# Side-chain swaps at a nanobody interface with RelE

The target is RelE, the toxin of an addiction module from Bacteroidales. The site combines strand residues, neighbouring helices and loops, and the C-terminal end of the sequence shown.

Target sequence: MRTLYRTLEFDEFYETLDERVKTKFKYTFEVIKSVYALPVKYVKRLEGTDLYEMRVSVGYNEYRTVLFAVDNENIILSTKIILLNGFLKKSSKDYQKQIAKARRILKDLEL

Starting nanobody: QVQLVESGGGLVQAGGSLRLSCAASGFTLGELLNRWYRQAPGKEREWVAAIWSDDGSTYYADSVKGRFTISRDNAKNTVYLQMNSLKPEDTAVYYCNVLSFYEGRILGNYWGQGTQVTVSA

Predicted complex (target, then binder):
Amino acid sequence: MRTLYRTLEFDEFYETLDERVKTKFKYTFEVIKSVYALPVKYVKRLEGTDLYEMRVSVGYNEYRTVLFAVDNENIILSTKIILLNGFLKKSSKDYQKQIAKARRILKDLEL
Amino acid sequence: QVQLVESGGGLVQAGGSLRLSCAASGFTLGELLNRWYRQAPGKEREWVAAIWSDDGSTYYADSVKGRFTISRDNAKNTVYLQMNSLKPEDTAVYYCNVLSFYEGRILGNYWGQGTQVTVSA
Repeated sequence: MRTLYRTLEFDEFYETLDERVKTKFKYTFEVIKSVYALPVKYVKRLEGTDLYEMRVSVGYNEYRTVLFAVDNENIILSTKIILLNGFLKKSSKDYQKQIAKARRILKDLEL
Repeated sequence: QVQLVESGGGLVQAGGSLRLSCAASGFTLGELLNRWYRQAPGKEREWVAAIWSDDGSTYYADSVKGRFTISRDNAKNTVYLQMNSLKPEDTAVYYCNVLSFYEGRILGNYWGQGTQVTVSA
């Protein structure tokens, strides 16, 4: 149903993850690809923006990936989604740096 | 080396039509997002239309919807923009763009040199 496209930044992050975490990411990818109604557990819109975050929890670690729905502002209706960057959620300051990074990646792709 | 070459621009009266072409070379196998942008003097470049090579799906800016049609000839590696019912406000340099992918990974964002379209009243 939906196609996920990856940036270099996302792939660099993804390759730092151990296999247990990658397995949860792969499961979450399949949910986003095939499940029409995306539960907030997996995907949430970033308030005041046209961006979304994919959410993966492993133990006490909360991983995030910033998503952009290229073909529709509403991710539920989207079939083309870009994984901009991923990170382990740490502090509010670090989180804002990661969102700023995602915006720069998006601007470089002129989306 | 990737190259994009636009052609088909020119001067046309309002209400007229033009067909722009964008010939691509140097791409390896993979998925492409082909886009057209335009930039009028003193304005920011704006997106016009897009077509995905994998499923042929098309998308348009509201300002051109119903008047412009984007299409792709995969055998020739060429993208077209059919522009009908042209208006003076369509006057701009039109740019071809390609966002390329391989196995889902974004490889690059490439631009053509642009072709001038002028619509007289």

Numbering is sequential along each chain and follows no antibody scheme. All structures and outcomes here are model predictions, untested by experiment.

Initially, the nanobody's CDR3 runs along the target's Y5 and R6, CDR2 meets the target's V70, D71 and K80, and CDR1 and framework residues engage the target's tail around E110. Each trial swaps nanobody residues in the parent, the best design up to that point, and is compared with it.

## CDR3 and its surroundings

Trial 1 makes L99E, and the modelled interface deteriorates sharply. The CDR3 leucine only grazes the target's L109 and L111, yet with glutamate the nanobody has no reliable placement. A charge may be poorly tolerated beside these nonpolar side chains.

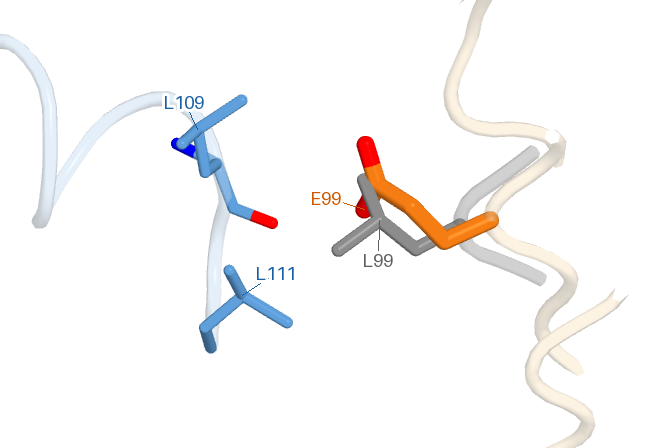
L99E beside the target's L109 and L111, with the old side chain in gray, the new one in orange and target residues in blue. Here and below, any dashes link polar atoms that lie close in one sampled model; the text counts only contacts that most of the models share.

With S53V+G104L+N109T in trial 2, predicted binding is stronger. The nanobody's L104 keeps the glycine's backbone hydrogen bond to the target's R6 and adds packing against the target's Y5. Its T109 trades a hydrogen bond to the target's D108 backbone for packing on the target's L109, while position 53 has no lasting contact before or after.

Elsewhere, the nanobody's L32 and L99 settle against the target's Y5 and L109 respectively, and its R105 approaches the like-charged target R6. Its E31 and W52 lose their contacts with Y5, and its Y59 leaves the target's D71. The new nonpolar packing may explain the gain, but no single swap can be credited. This design becomes the parent.

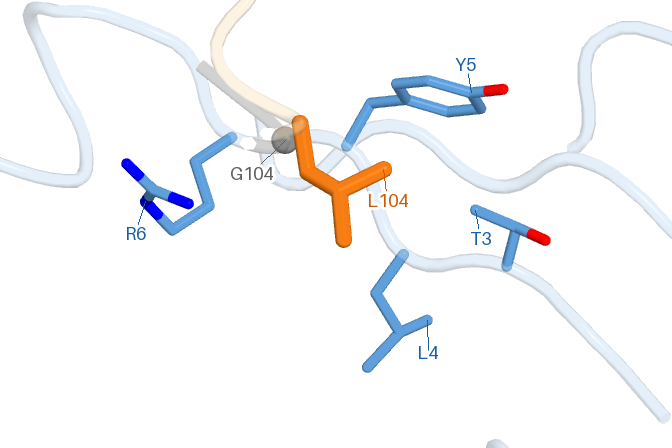
G104L with the target's T3, L4, Y5 and R6.

Trial 3 combines D55M+L104F+R105Y, and computed binding goes down steeply. The nanobody loses its salt bridges from D55 to the target's K80 and from R105 to the target's D11, although the tyrosine still rests against R6 and D11. The phenylalanine keeps the backbone bond but packs on the target's T3 instead of Y5, and the nanobody's E103 loses its bond to R6. These polar losses plausibly contribute, in unknown shares.

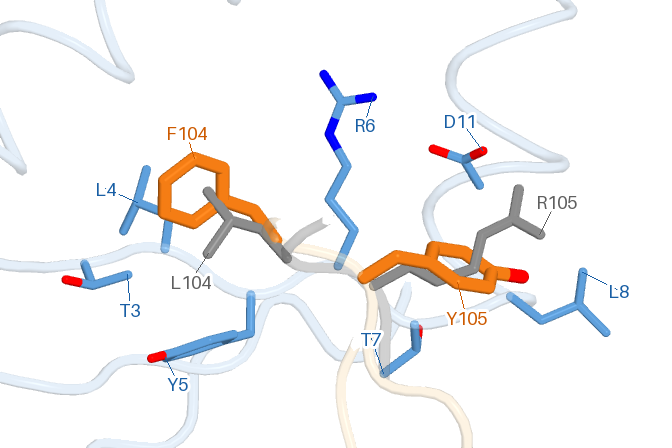
R105Y and L104F with the target's T3 to L8 and D11.

## CDR1 and CDR3 along the target's tail and strand

The modelled interaction gets much weaker with R35L+L104F+G108S in trial 4. In the parent, the nanobody's R35 hydrogen-bonds to the backbone of the target's L109 and E110, its L104 lies on the target's Y5, and its G108 just brushes L109. The variant has no dependable pose, and this trial cannot separate the swaps.

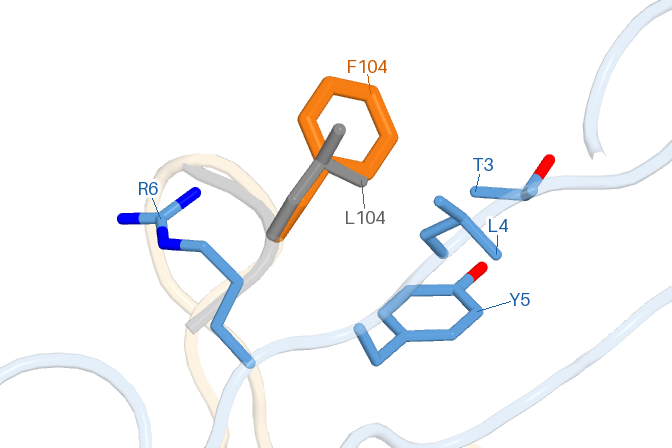
L104F with the target's T3, L4, Y5 and R6.

Trial 5 tests R35H alone, and predicted binding is far weaker. No convincing complex forms. Histidine can donate hydrogen bonds, but it is shorter than arginine and mostly uncharged, so it probably cannot reach and hold the backbone of the target's tail.

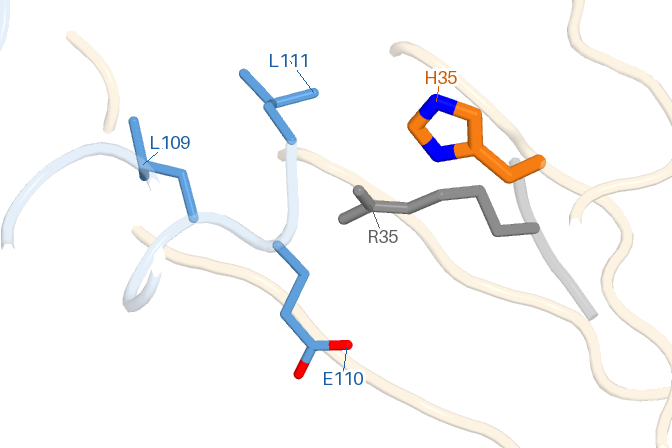
R35H near the target's L109, E110 and L111.

R35L, alone in trial 6, also sends computed binding down sharply. Leucine's side chain cannot hydrogen-bond to the tail, and the placement is again uncertain. This swap would be enough to account for trial 4, which therefore says little about its other swaps.

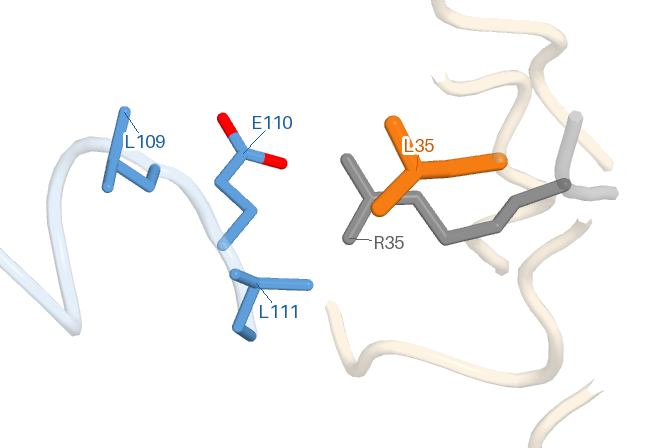
R35L near the target's L109, E110 and L111.

In trial 7, L32D+L104S+R105G makes the modelled interface deteriorate severely. The swaps remove both leucines that cover the target's Y5, along with the arginine that pairs with the target's D11. No trustworthy pose remains, possibly because these smaller residues leave too little surface against the strand.

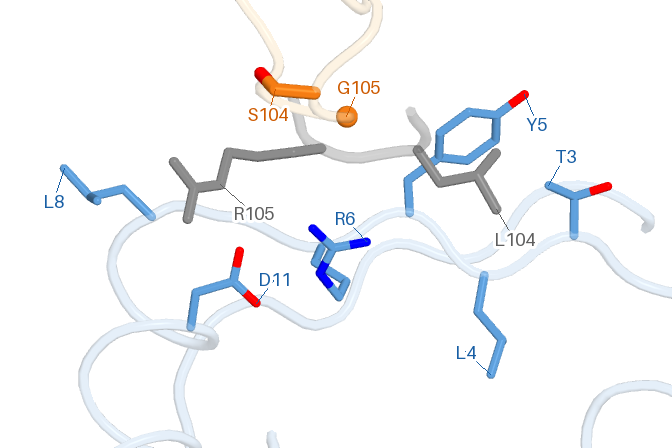
R105G and L104S, laid onto the parent's pose, with the target's T3 to R6, L8 and D11.

Trial 8 introduces R35D+L104Y+R105N, and the modelled interaction gets far weaker. The nanobody finds no settled position. Aspartate replaces a hydrogen-bond donor with a negative charge near the target's acidic E110. Given trials 5 and 6, losing R35 is a likely cause, though the CDR3 swaps may contribute.

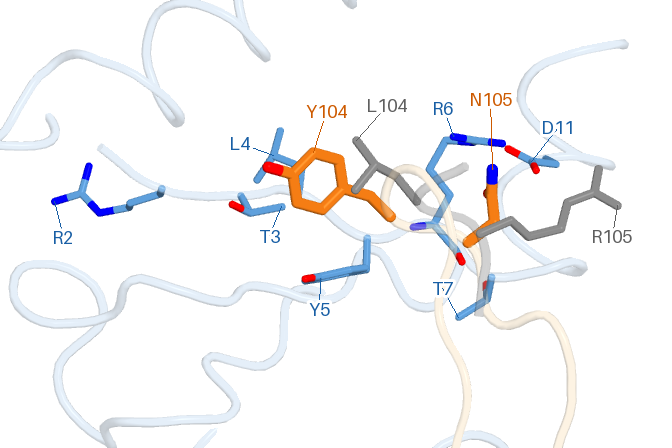
L104Y and R105N, laid onto the parent's pose, with the target's R2 to T7 and D11.

## Side chains around the target's L109, Y5 and R6

For L99V in trial 9, predicted binding is much weaker. The leucine packs against the target's L109, whereas the shorter valine makes no consistent contact. A new hydrogen bond from the nanobody's D54 to the target's Y5 does not compensate. Together with trial 1, this suggests that position 99 needs both reach and nonpolar character.

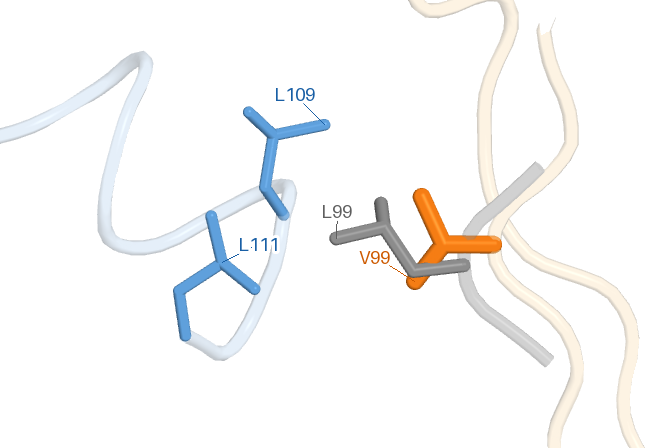
L99V near the target's L109 and L111.

Trial 10 makes L32W, and computed binding goes down. Tryptophan fails to keep the leucine's contact with the target's Y5. The nanobody's W52 and D54 now engage Y5 and its Y59 meets the target's D71, but its L99 and R105 stop packing on the target's L109 and R6. The bulky ring may shift the fit toward CDR2 at the expense of CDR3.

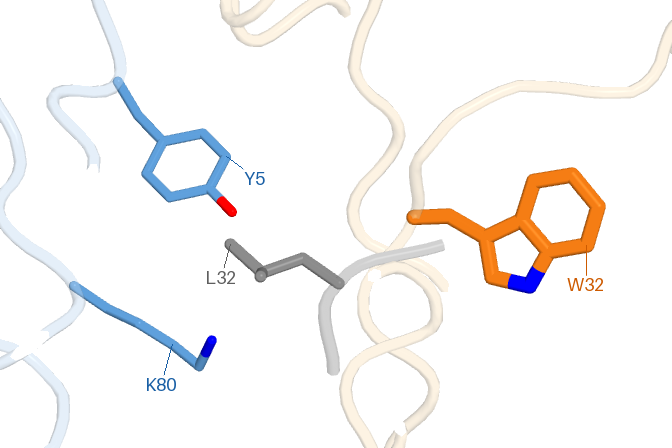
L32W near the target's Y5 and K80.

With L104N in trial 11, the modelled interface is about as good as before. Asparagine preserves both the packing on the target's Y5 and the backbone bond to its R6, although the nanobody's R105 no longer packs on R6. A side chain of similar size apparently serves here even when polar. The parent keeps leucine.

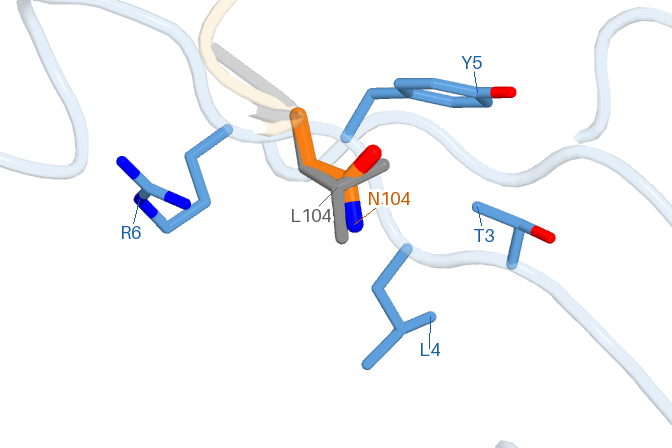
L104N with the target's T3, L4, Y5 and R6.

R105P follows in trial 12, and the modelled interaction gets much weaker. The arginine lies against the target's R6 and forms a salt bridge with its D11; with proline, no pose is credible. Beyond removing those contacts, proline may distort the backbone between the nanobody's L104 and I106, which both hydrogen-bond to R6.

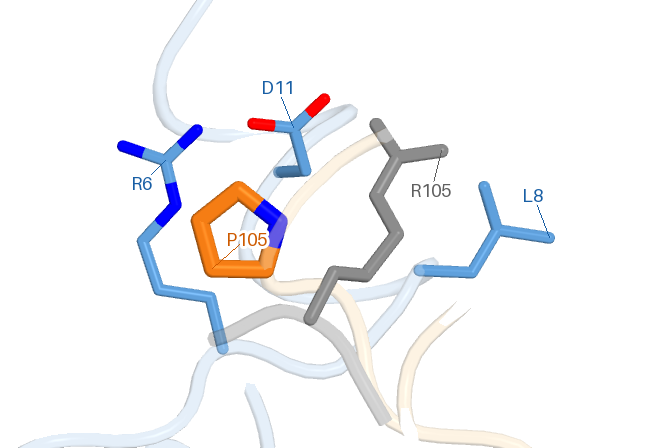
R105P near the target's R6, L8 and D11.

Trial 13 makes S100A, and predicted binding is stronger. Neither serine nor alanine touches the target consistently, so the contacts do not explain the gain. An effect on the shape of CDR3 is possible. The swap is carried into the new parent.

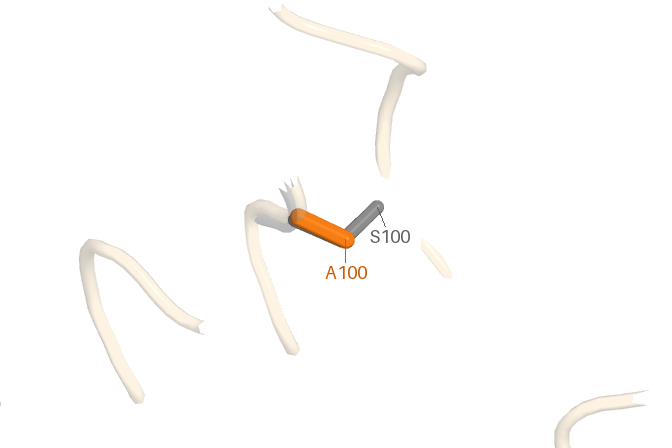
S100A, with no target residue close enough to be drawn.

Computed binding goes down heavily with L32F+R35Y+I106F in trial 14. In the parent, the nanobody's L32 packs on the target's Y5 and K80, its I106 packs on the target's Y5 and L109, and its R35 holds the tail. With aromatic rings at these positions, the complex is poorly defined. Crowding is possible, but losing R35 may be sufficient.

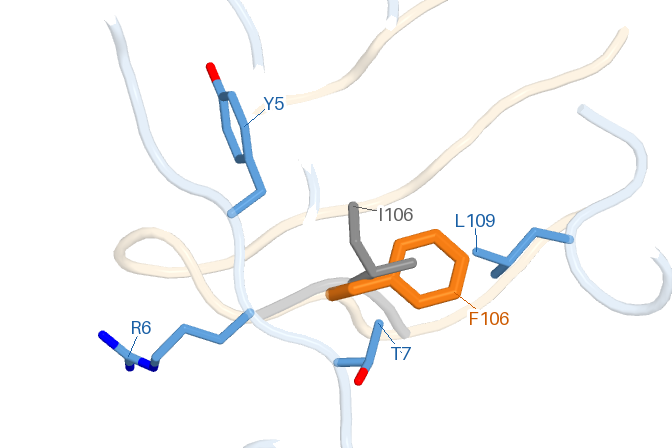
I106F with the target's Y5, R6, T7 and L109.

## The CDR2 patch and the CDR3 strand contacts

In trial 15, W52F improves the modelled interface. Phenylalanine keeps the tryptophan's packing against the target's V70, D71 and K80. The nanobody's D54 also gains packing on K80, and its R35 on the target's E110. The smaller ring may let these surfaces settle closer together, and the variant becomes the parent.

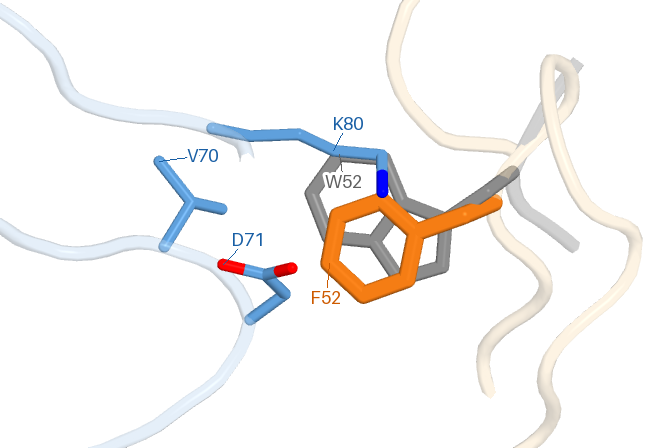
W52F with the target's V70, D71 and K80.

Trial 16 tests R105Q, and predicted binding is essentially unchanged. Glutamine replaces the salt bridge to the target's D11 with a hydrogen bond and rests on the target's R6 and L8, while the nanobody's I106 gains packing on R6. Removing the like charge beside R6 may offset the lost ion pair. A positive charge is thus not required here, though the parent keeps arginine.

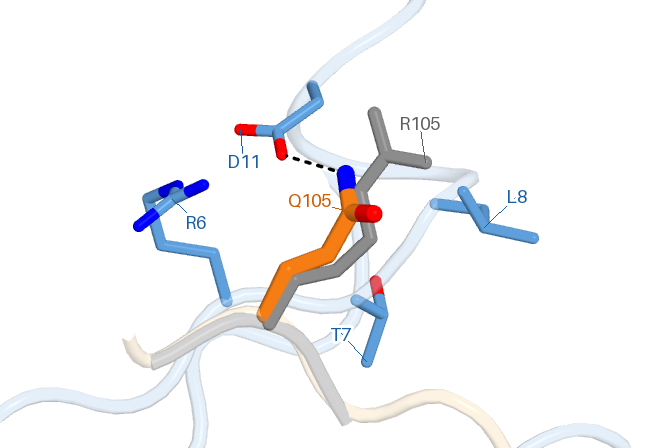
R105Q with the target's R6, T7, L8 and D11.

With R35F+F101I+I106E in trial 17, the modelled interface deteriorates sharply. No reliable arrangement emerges. The swaps remove the arginine's bonds to the tail, take an aromatic ring off the target's Y5, and put a charge where isoleucine meets the target's Y5 and L109. Each could be costly, but their effects are not separable.

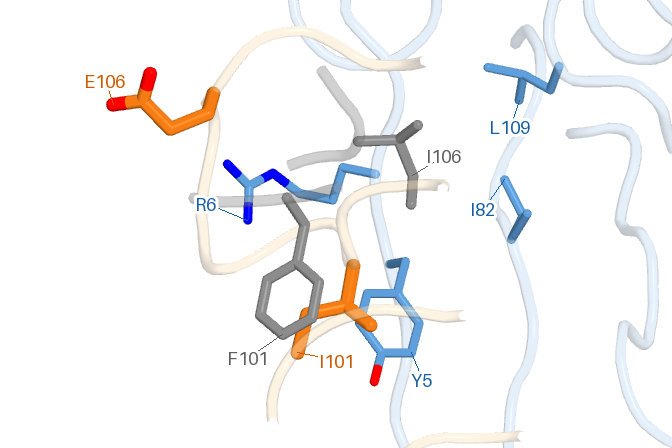
I106E and F101I, laid onto the parent's pose, with the target's Y5, R6, I82 and L109.

Trial 18 makes F101Y, and computed binding stays about level. Tyrosine lies against the target's Y5 as phenylalanine does, and its hydroxyl adds no evident contact. The parent retains phenylalanine.

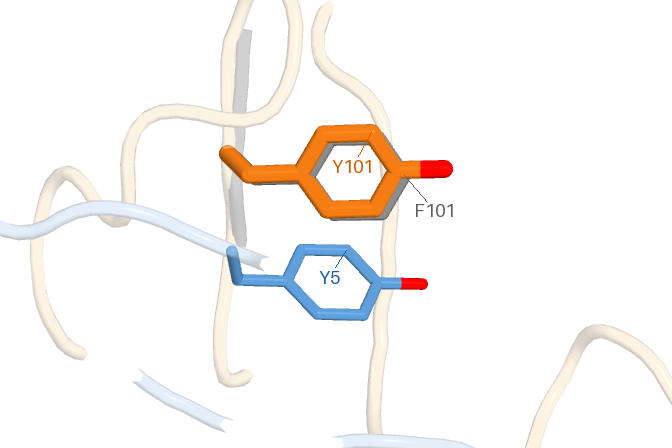
F101Y beside the target's Y5.

## What the predictions favor

The best design carries W52F+S53V+S100A+G104L+N109T. Its predicted binding is far stronger than that of the starting nanobody, and its interface is modelled with confidence.

Final nanobody: QVQLVESGGGLVQAGGSLRLSCAASGFTLGELLNRWYRQAPGKEREWVAAIFVDDGSTYYADSVKGRFTISRDNAKNTVYLQMNSLKPEDTAVYYCNVLAFYELRILGTYWGQGTQVTVSA

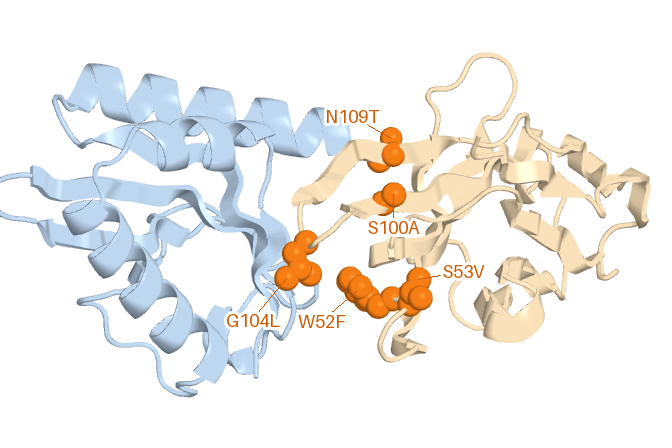
The final complex, with the target in pale blue, the nanobody in pale orange and side chains that differ from the start as orange spheres.

At the target's tail, the predictions favor arginine at nanobody position 35, hydrogen-bonded to the backbone of L109 and E110. Every variant lacking it loses a reliable pose. The framework's Y37, R45 and W111 surround the target's E110, though none is varied here. Leucine at nanobody position 99 packs on the target's L109 and fares much better than valine or glutamate.

Along the target's strand, the models favor backbone pairing with R6 through nanobody positions 104 and 106, with Y5 covered by the nanobody's L32, F101, L104 and I106. Position 101 accepts phenylalanine or tyrosine, and position 104 leucine or asparagine. Position 105 suits a long polar side chain, arginine or glutamine, that reaches the target's D11. Just off the interface, alanine is preferred to serine at position 100.

In CDR2, the predictions prefer phenylalanine to tryptophan at position 52, against the target's V70, D71 and K80. The nanobody's D54 and D55 pair with K80, although neither is tested alone. The swaps to avoid, by these predictions, are those that replace R35, shorten or charge L99, put tryptophan at position 32, or place proline at position 105.